Side-chain changes in an antibody Fv against a retroviral aspartyl protease

One aspartate, on a loop of this retroviral aspartyl protease, meets the starting antibody Fv in three ways: through a salt bridge, hydrogen bonds and packing. Beside it, the site extends across several strands. All structures and outcomes here come from computing and comparing predicted complexes, not from measurement.

Target: MGLFEVQVGVGRMGTDETATIGALVDTGAAHSVMPESLLKRLGLSPLEYRPYSIADGSEVEYGYGIARFSYEGREFPCPVIFGSEDQFLLGATTLQIFNLMVDPAEEKLVAKPLRARTI

Starting design: VH: EVQLVESGGGLVQPGGSLRLSCAASGFTIIGPLMNWVRQAPGKGLEWVGEIRKYGSIITTHYAESVKGRFTISRDDSKNSLYLQMNSLKTEDTAVYYCARQGIVIRTRDRSYSGEDPWGQGTTVTVSS VL: DIVMTQTPLSLSVTPGQPASISCKSSQSLLNGTGHDSLNWVLQKPGQSPQRLIYEASNRDSGVPDRFSGSGSGTDFTLKISRVEAEDVGVYYCMQDLRYWTFGQGTKLEIK

Modelled complex:
């Protein structure tokens, strides 16, 4: 699967301030990850902190919160991790909320066909 | 206060090698997309390549004219980029710039962009 | 690759008169946020390039309001409403949607 970047908007719910972010599409990541400094500049605060084990055996906490994501004229609240300064990831949950899937041949996001369930 | 300073240019024979450096100050190269651009004497601007780090993943891309001969690398502890140029040709004679791609932040009424600094350039001359 | 084509390649203008530069891309520059990834860059004589316009129409800080960008998709225009002597140099359009690609440049001179 090829790795590719897309441009998305990120901001705080209830405001119109939006940063345009080049983010790596990573369907292996559950939640999108953005730099903590950027999210805090946009006025976001973590709802909770989650511990992670890192390579030296120590633990580090990353904030977890909700950001306003925008893509192709649509906006949704999506989970976001307050990550390291080099982390710009668009994760699987954000893609599902937007009803998007990866087209690896064209290296782009495409609308996912919707199916109505019947009883 | 945001600056990029290129160095390492000089005269080299065809087939030779040269390494350029780009030192950043006033910002960290961790996060932003960083570019190399060149300008041959009397000619327009030509993109050479890019580098970006996404955690443990580093991506690079190159113009077709330099692919396989040029390598972009980074040293985050020195806040610096490098351009390793091998198998140099006379066509590679140019001023070489490094440049940052900024982030745009906007509201309904206005838009802001961070500075997109370019360095002053360093000159590479490839001739017999 | 996205190809950028500028016209004219050279422009000679009387001070105080308007100037207009056209830039066409081989494909749409509209990004995922609904904005065009089109920049205008000026290189004054003996200087490094500097960006004037980003996202087709937004002036960078410190850029005089006599500079304006317009257009969308594949067709873009830079206008200078009243050319001044300090405006001389080479103007490039540049796309940053996928890698960077520059137009050929337009040399602006005062006559």
């Amino acid at each position: 699967m090829g790795l590719f970047e897309v441009q998305v908007g990120v901001g705080r719910m209830g405001t119109d301030e939006t940063a345009t972010i080049g983010a790596l599409v990573d369907t292996g990541a559950a939640h999108s990850v953005m730099p903590e400094s950027l999210l805090k500049r946009l006025g976001l605060s973590p709802l909770e902190y989650r511990p992670y084990s890192i390579a030296d055996g120590s633990e580090v906490e990353y904030g977890y919160g909700i950001a306003r994501f925008s893509y192709e004229g649509r906006e949704f609240p999506c989970p976001v991790i307050f990550g390291s300064e080099d982390q710009f990831l668009l994760g699987a949950t954000t893609l599902q909320i937007f009803n998007l899937m990866v087209d690896p041949a064209e290296e782009k996001l495409v609308a996912k066909p919707l199916r109505a369930r019947t009883i | 206060e945001v600056q990029l300073v290129e160095s390492g240019g000089g005269l080299v024979q065809p087939g030779g090698s040269l390494r350029l450096s780009c030192a950043a100050s006033g910002f960290t190269i961790i996060g932003p997309l960083m570019n190399w651009v060149r300008q041959a004497p009397g000619k327009g601007l030509e993109w050479v390549g890019e580098i970006r780090k996404y955690g443990s993943i580093i991506t690079t891309h190159y113009a077709e004219s330099v692919k396989g001969r040029f390598t972009i690398s980074r040293d985050d502890s020195k806040n610096s980029l490098y351009l390793q140029m091998n198998s140099l040709k006379t066509e590679d004679t140019a001023v070489y710039y490094c440049a940052r791609q900024g982030i745009v932040i906007r509201t309904r009424d206005r838009s802001y962009s961070g500075e997109d600094p370019w360095g002053q350039g360093t000159t590479v001359t490839v001739s017999s | 690759d996205i190809v950028m084509t500028q016209t004219p390649l050279s422009l000679s203008v009387t001070p105080g008169q308007p100037a207009s530069i056209s830039c066409k891309s081989s494909q749409s520059l509209l990004n995922g946020t609904g904005h065009d990834s089109l920049n205008w860059v000026l290189q004054k004589p003996g200087q490094s390039p500097q960006r004037l316009i980003y996202e087709a129409s937004n002036r960078d800080s410190g850029v005089p309001d006599r500079f304006s960008g317009s257009g969308s998709g594949t067709d873009f225009t830079l206008k200078i409403s009243r050319v001044e002597a300090e405006d001389v140099g080479v103007y490039y359009c540049m796309q940053d949607l996928r890698y960077w690609t520059f137009g050929q440049g337009t040399k602006l001179e005062i006559k």

HC and LC mark the binder's heavy and light chains, and residues without either label belong to the target. Numbering is sequential along each chain.

Variant 1. HC I105→F, in CDR-H3, is predicted to benefit binding. The isoleucine rests against E17 and A19. The phenylalanine gives up E17, keeps A19 and reaches the helix residues L38, R41 and L42. The added nonpolar packing probably outweighs the loss of a salt bridge between LC R98 and E107. The change enters the working design.

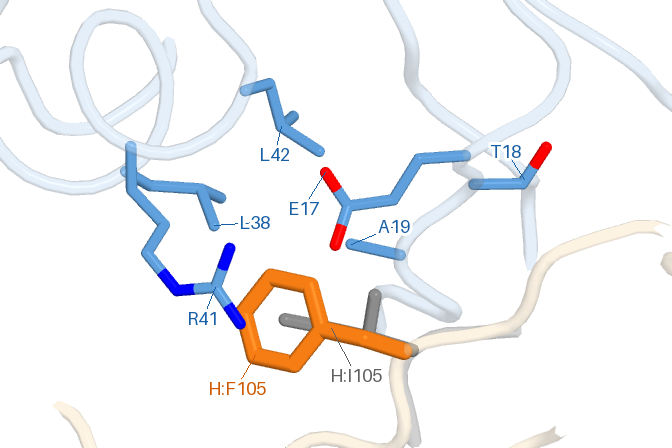
HC I105→F, with the old side chain gray, the new one orange, and target residues including A19, L38, R41 and L42 blue. Here and below, any dashes link polar atoms that lie close in one sampled model; the text follows the consensus of the predictions, so the two can differ.

Variant 2. Introduced into CDR-H3, HC Y112→R leaves the predicted affinity about the same. The tyrosine hydrogen-bonds to E17 and R41, whereas the arginine loses both bonds and puts its positive charge near that of R41. This looks unfavorable, so the contacts do not explain the neutral result. The tyrosine stays.

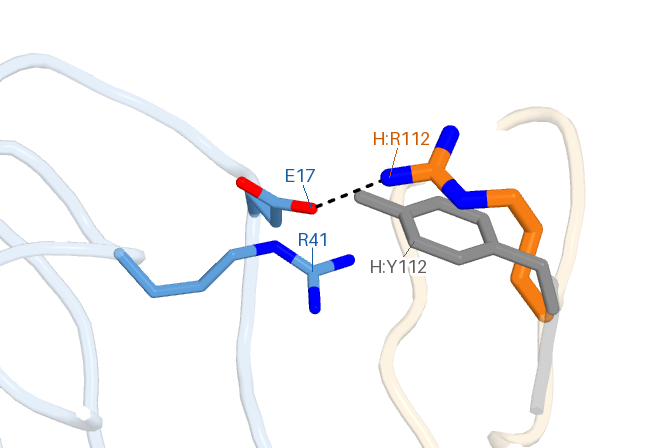
HC Y112→R beside target E17 and R41.

Variant 3. With HC G114→E, also in CDR-H3, the interface is expected to become stronger. Neither residue makes a lasting contact with the target. Replacing a flexible glycine might steady the loop, though that is conjecture. The glutamate is carried forward.

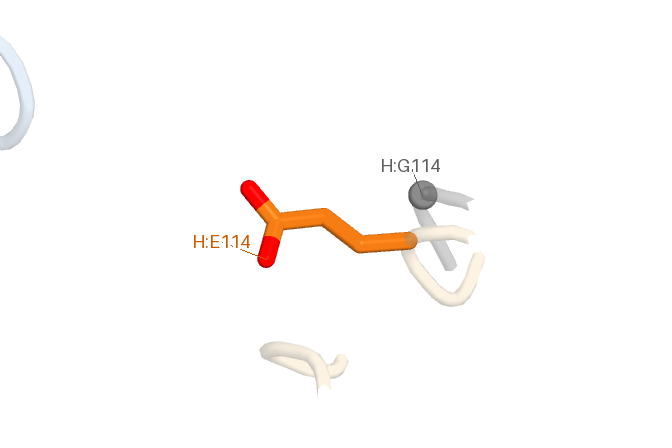
HC G114→E, with no target residue close enough to draw.

Variant 4. A binder carrying HC Y54→R in CDR-H2 is predicted to underperform the working design. The tyrosine hydrogen-bonds to E5 and lies against L24 and F88. Arginine retains that packing, forms a salt bridge with E5 and bonds to the G22 backbone, but nearby HC R52 loses its own hold on G22 and F88. The two arginines may be competing for one spot, and the change is dropped.

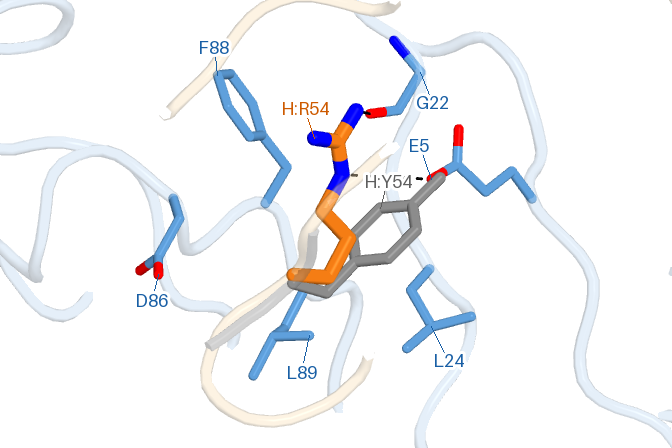
HC Y54→R among target E5, G22, L24 and F88.

Variant 5. LC N31→H, in CDR-L1, is harmful to modelled binding. The asparagine sits against Q7 on a target strand, while histidine only grazes Q7 and T20. HC T107 also loses contact with D16. The ring probably fits less snugly than the small amide, which is retained.

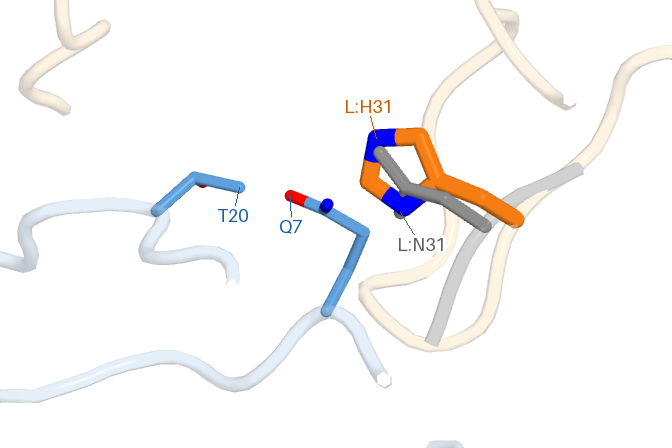
LC N31→H near target Q7 and T20.

Variant 6. Placed in CDR-H2, HC K53→V lowers the predicted affinity. The lysine lies along the loop aspartate, D86, and pairs with its charge. Short, neutral valine hardly reaches it. HC I57 gains contact with L24 and HC I30 parts from E85, but the missing salt bridge is the likeliest cause. The lysine stays.

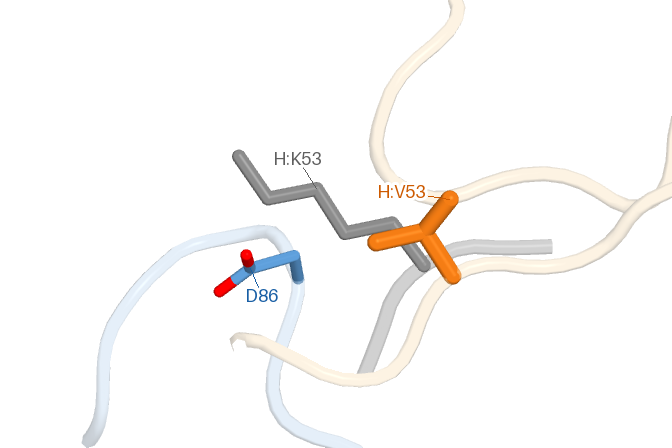
HC K53→V beside target D86.

Variant 7. Under HC I103→W, in CDR-H3, the interface is expected to become much weaker. Isoleucine meets I21, and tryptophan touches L38 and F88 as well, so lost contacts are not the explanation. The bulky ring may fit awkwardly next to where HC V104 pairs its backbone with the target strand. The working design keeps isoleucine.

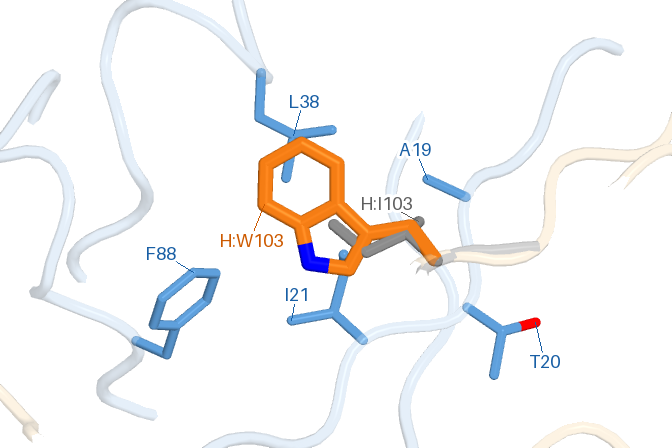
HC I103→W with target I21, L38 and F88.

Variant 8. With HC Y54→D, the binder is predicted to fall far behind the working design. Aspartate touches L24 and L89 and bonds to the F88 backbone, but gives up the tyrosine's hydrogen bond to E5 and its packing against F88. Elsewhere, LC T33 reaches T20, LC R98 regains its bridge to E107 and HC I30 leaves E85. Losing the ring and placing a negative charge near E5 could both be costly. The change is set aside.

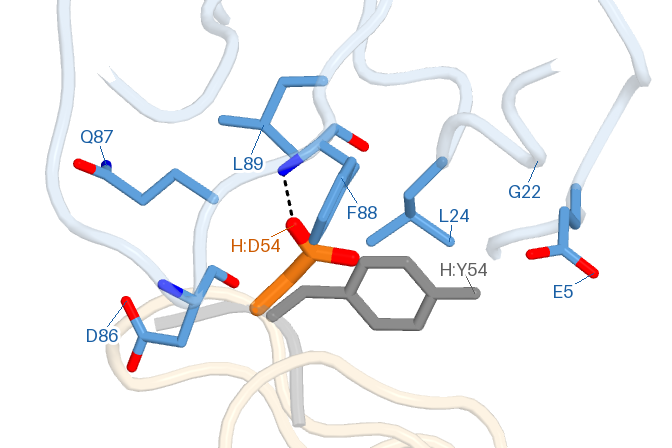
HC Y54→D among target E5, L24, F88 and L89.

Variant 9. HC Y54→E is predicted to be very harmful to binding. The longer acid lies against Q87, F88 and L89 and bonds to the F88 backbone, but lacks the tyrosine's contacts with E5 and L24. HC G55 also loses its bond to the D86 backbone. All three charged replacements fare worse, the acids most of all, which suggests a preference for a neutral aromatic here. Tyrosine remains.

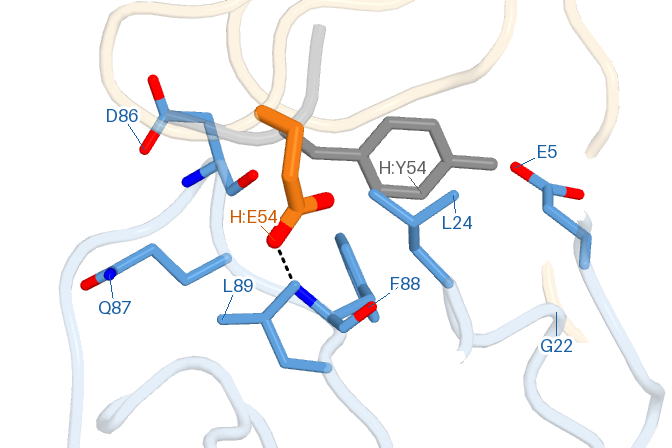
HC Y54→E among target E5, L24, Q87, F88 and L89.

Variant 10. In CDR-H3, HC T107→L sharply reduces the computed affinity. Both residues contact D16 and E17, but with leucine the backbone of HC R108 no longer hydrogen-bonds to D16. New packing of HC R108 against D16 and LC T33 against T20 does not compensate. A larger, greasy side chain probably suits this acidic loop poorly, and threonine is kept.

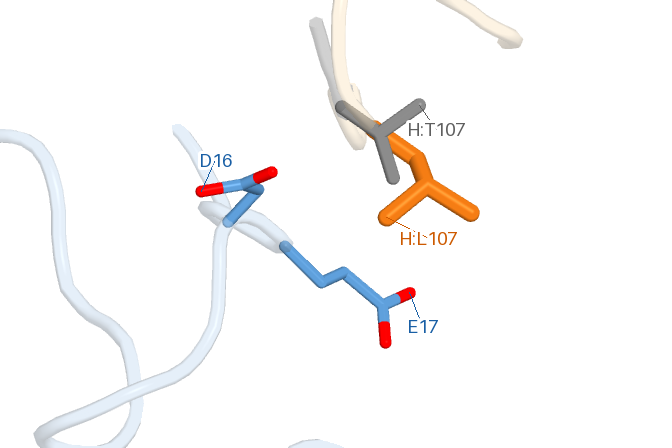
HC T107→L beside target D16 and E17.

Variant 11. With HC D116→S, near the end of CDR-H3, the modelled interface grows stronger. Neither side chain consistently touches the target, so the contacts offer no reason. An indirect effect on loop shape or charge is possible. Serine joins the working design.

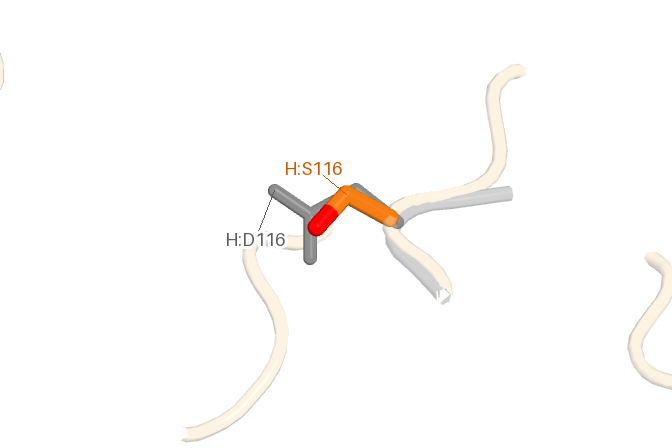
HC D116→S, with no target residue near enough to show.

Variant 12. A binder with HC S56→N in CDR-H2 is predicted to perform like the working design. Serine has no stable partner on the target, and asparagine only brushes A55, while HC I57 loses contact with L3. These shifts seem to matter little, and serine stays.

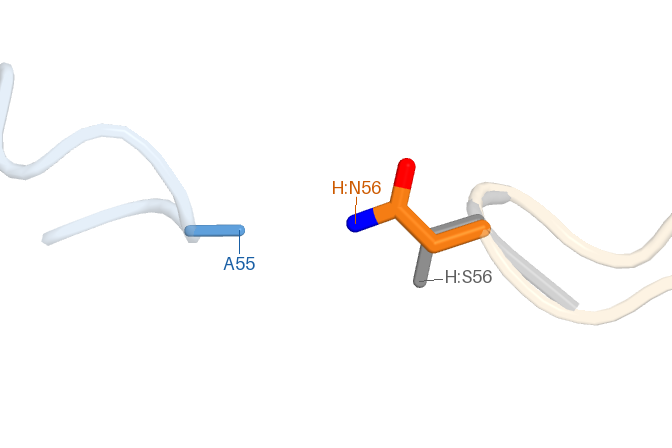
HC S56→N near target A55.

Variant 13. LC T33→Y, in CDR-L1, is expected to harm binding severely. Threonine nestles against Q7 and V8, whereas tyrosine lies against G9 and S70 and hydrogen-bonds to the latter. Meanwhile, HC R52 loses F88, HC I57 loses L3 and HC T107 loses D16. Such scattered losses suggest that the large ring shifts how the whole Fv sits. The change is not kept.

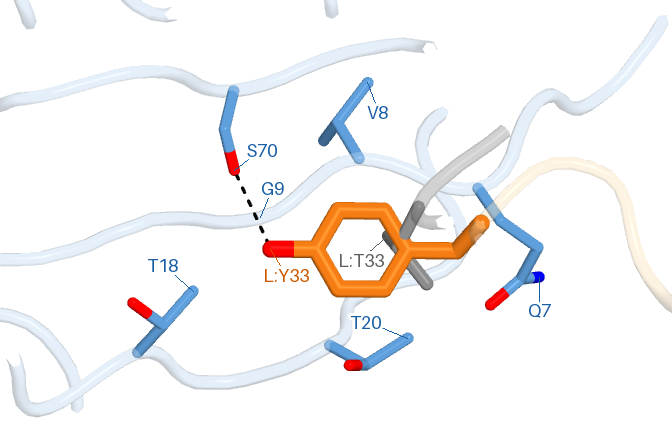
LC T33→Y with target Q7, V8, G9 and S70.

Variant 14. Introduced into CDR-H3, HC R106→K roughly conserves the predicted affinity. Lysine loses the arginine's hydrogen bond to T20 but preserves the backbone pairing with T18, which may be the more important contact. The working design keeps arginine.

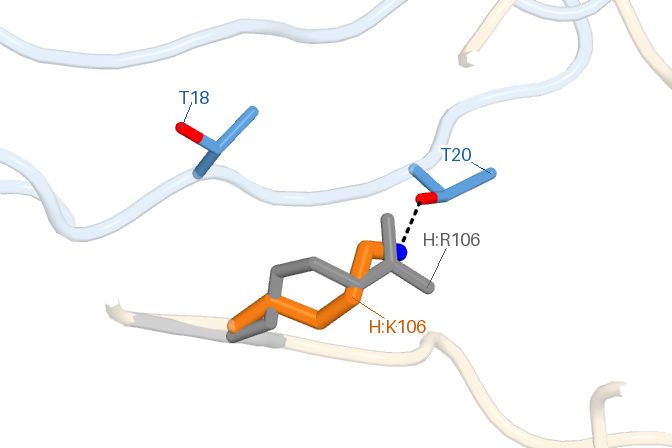
HC R106→K beside target T18 and T20.

The best design of the series combines HC I105→F, HC G114→E and HC D116→S. It is predicted to bind far better than the start, with a confidently modelled interface.

Final design: VH: EVQLVESGGGLVQPGGSLRLSCAASGFTIIGPLMNWVRQAPGKGLEWVGEIRKYGSIITTHYAESVKGRFTISRDDSKNSLYLQMNSLKTEDTAVYYCARQGIVFRTRDRSYSEESPWGQGTTVTVSS VL: DIVMTQTPLSLSVTPGQPASISCKSSQSLLNGTGHDSLNWVLQKPGQSPQRLIYEASNRDSGVPDRFSGSGSGTDFTLKISRVEAEDVGVYYCMQDLRYWTFGQGTKLEIK

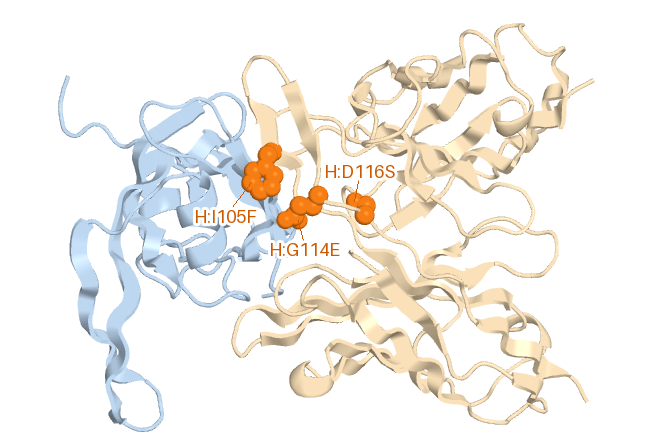
The final complex, with the target pale blue, the binder pale orange and the side chains that differ from the start as orange spheres.

Against this target, the predictions favor a CDR-H3 whose backbone pairs with T18 and T20 through HC R106 and HC V104. Around that pairing, they prefer phenylalanine at HC 105 to reach the helix, isoleucine over tryptophan at HC 103, and a small polar residue at HC 107, next to the salt bridge from HC R108 to D16. Glutamate at HC 114 and serine at HC 116 help without steady contact.

In CDR-H2, the favored arrangement has HC R52 and HC K53 matching the charges of E5 and D86, with tyrosine at HC 54. In CDR-L1, it has compact polar residues at LC 31 and LC 33, against Q7 and V8. The predictions argue against a charge at HC 54, a short neutral residue at HC 53, leucine at HC 107, and rings at HC 103, LC 31 or LC 33, even when they touch more of the target.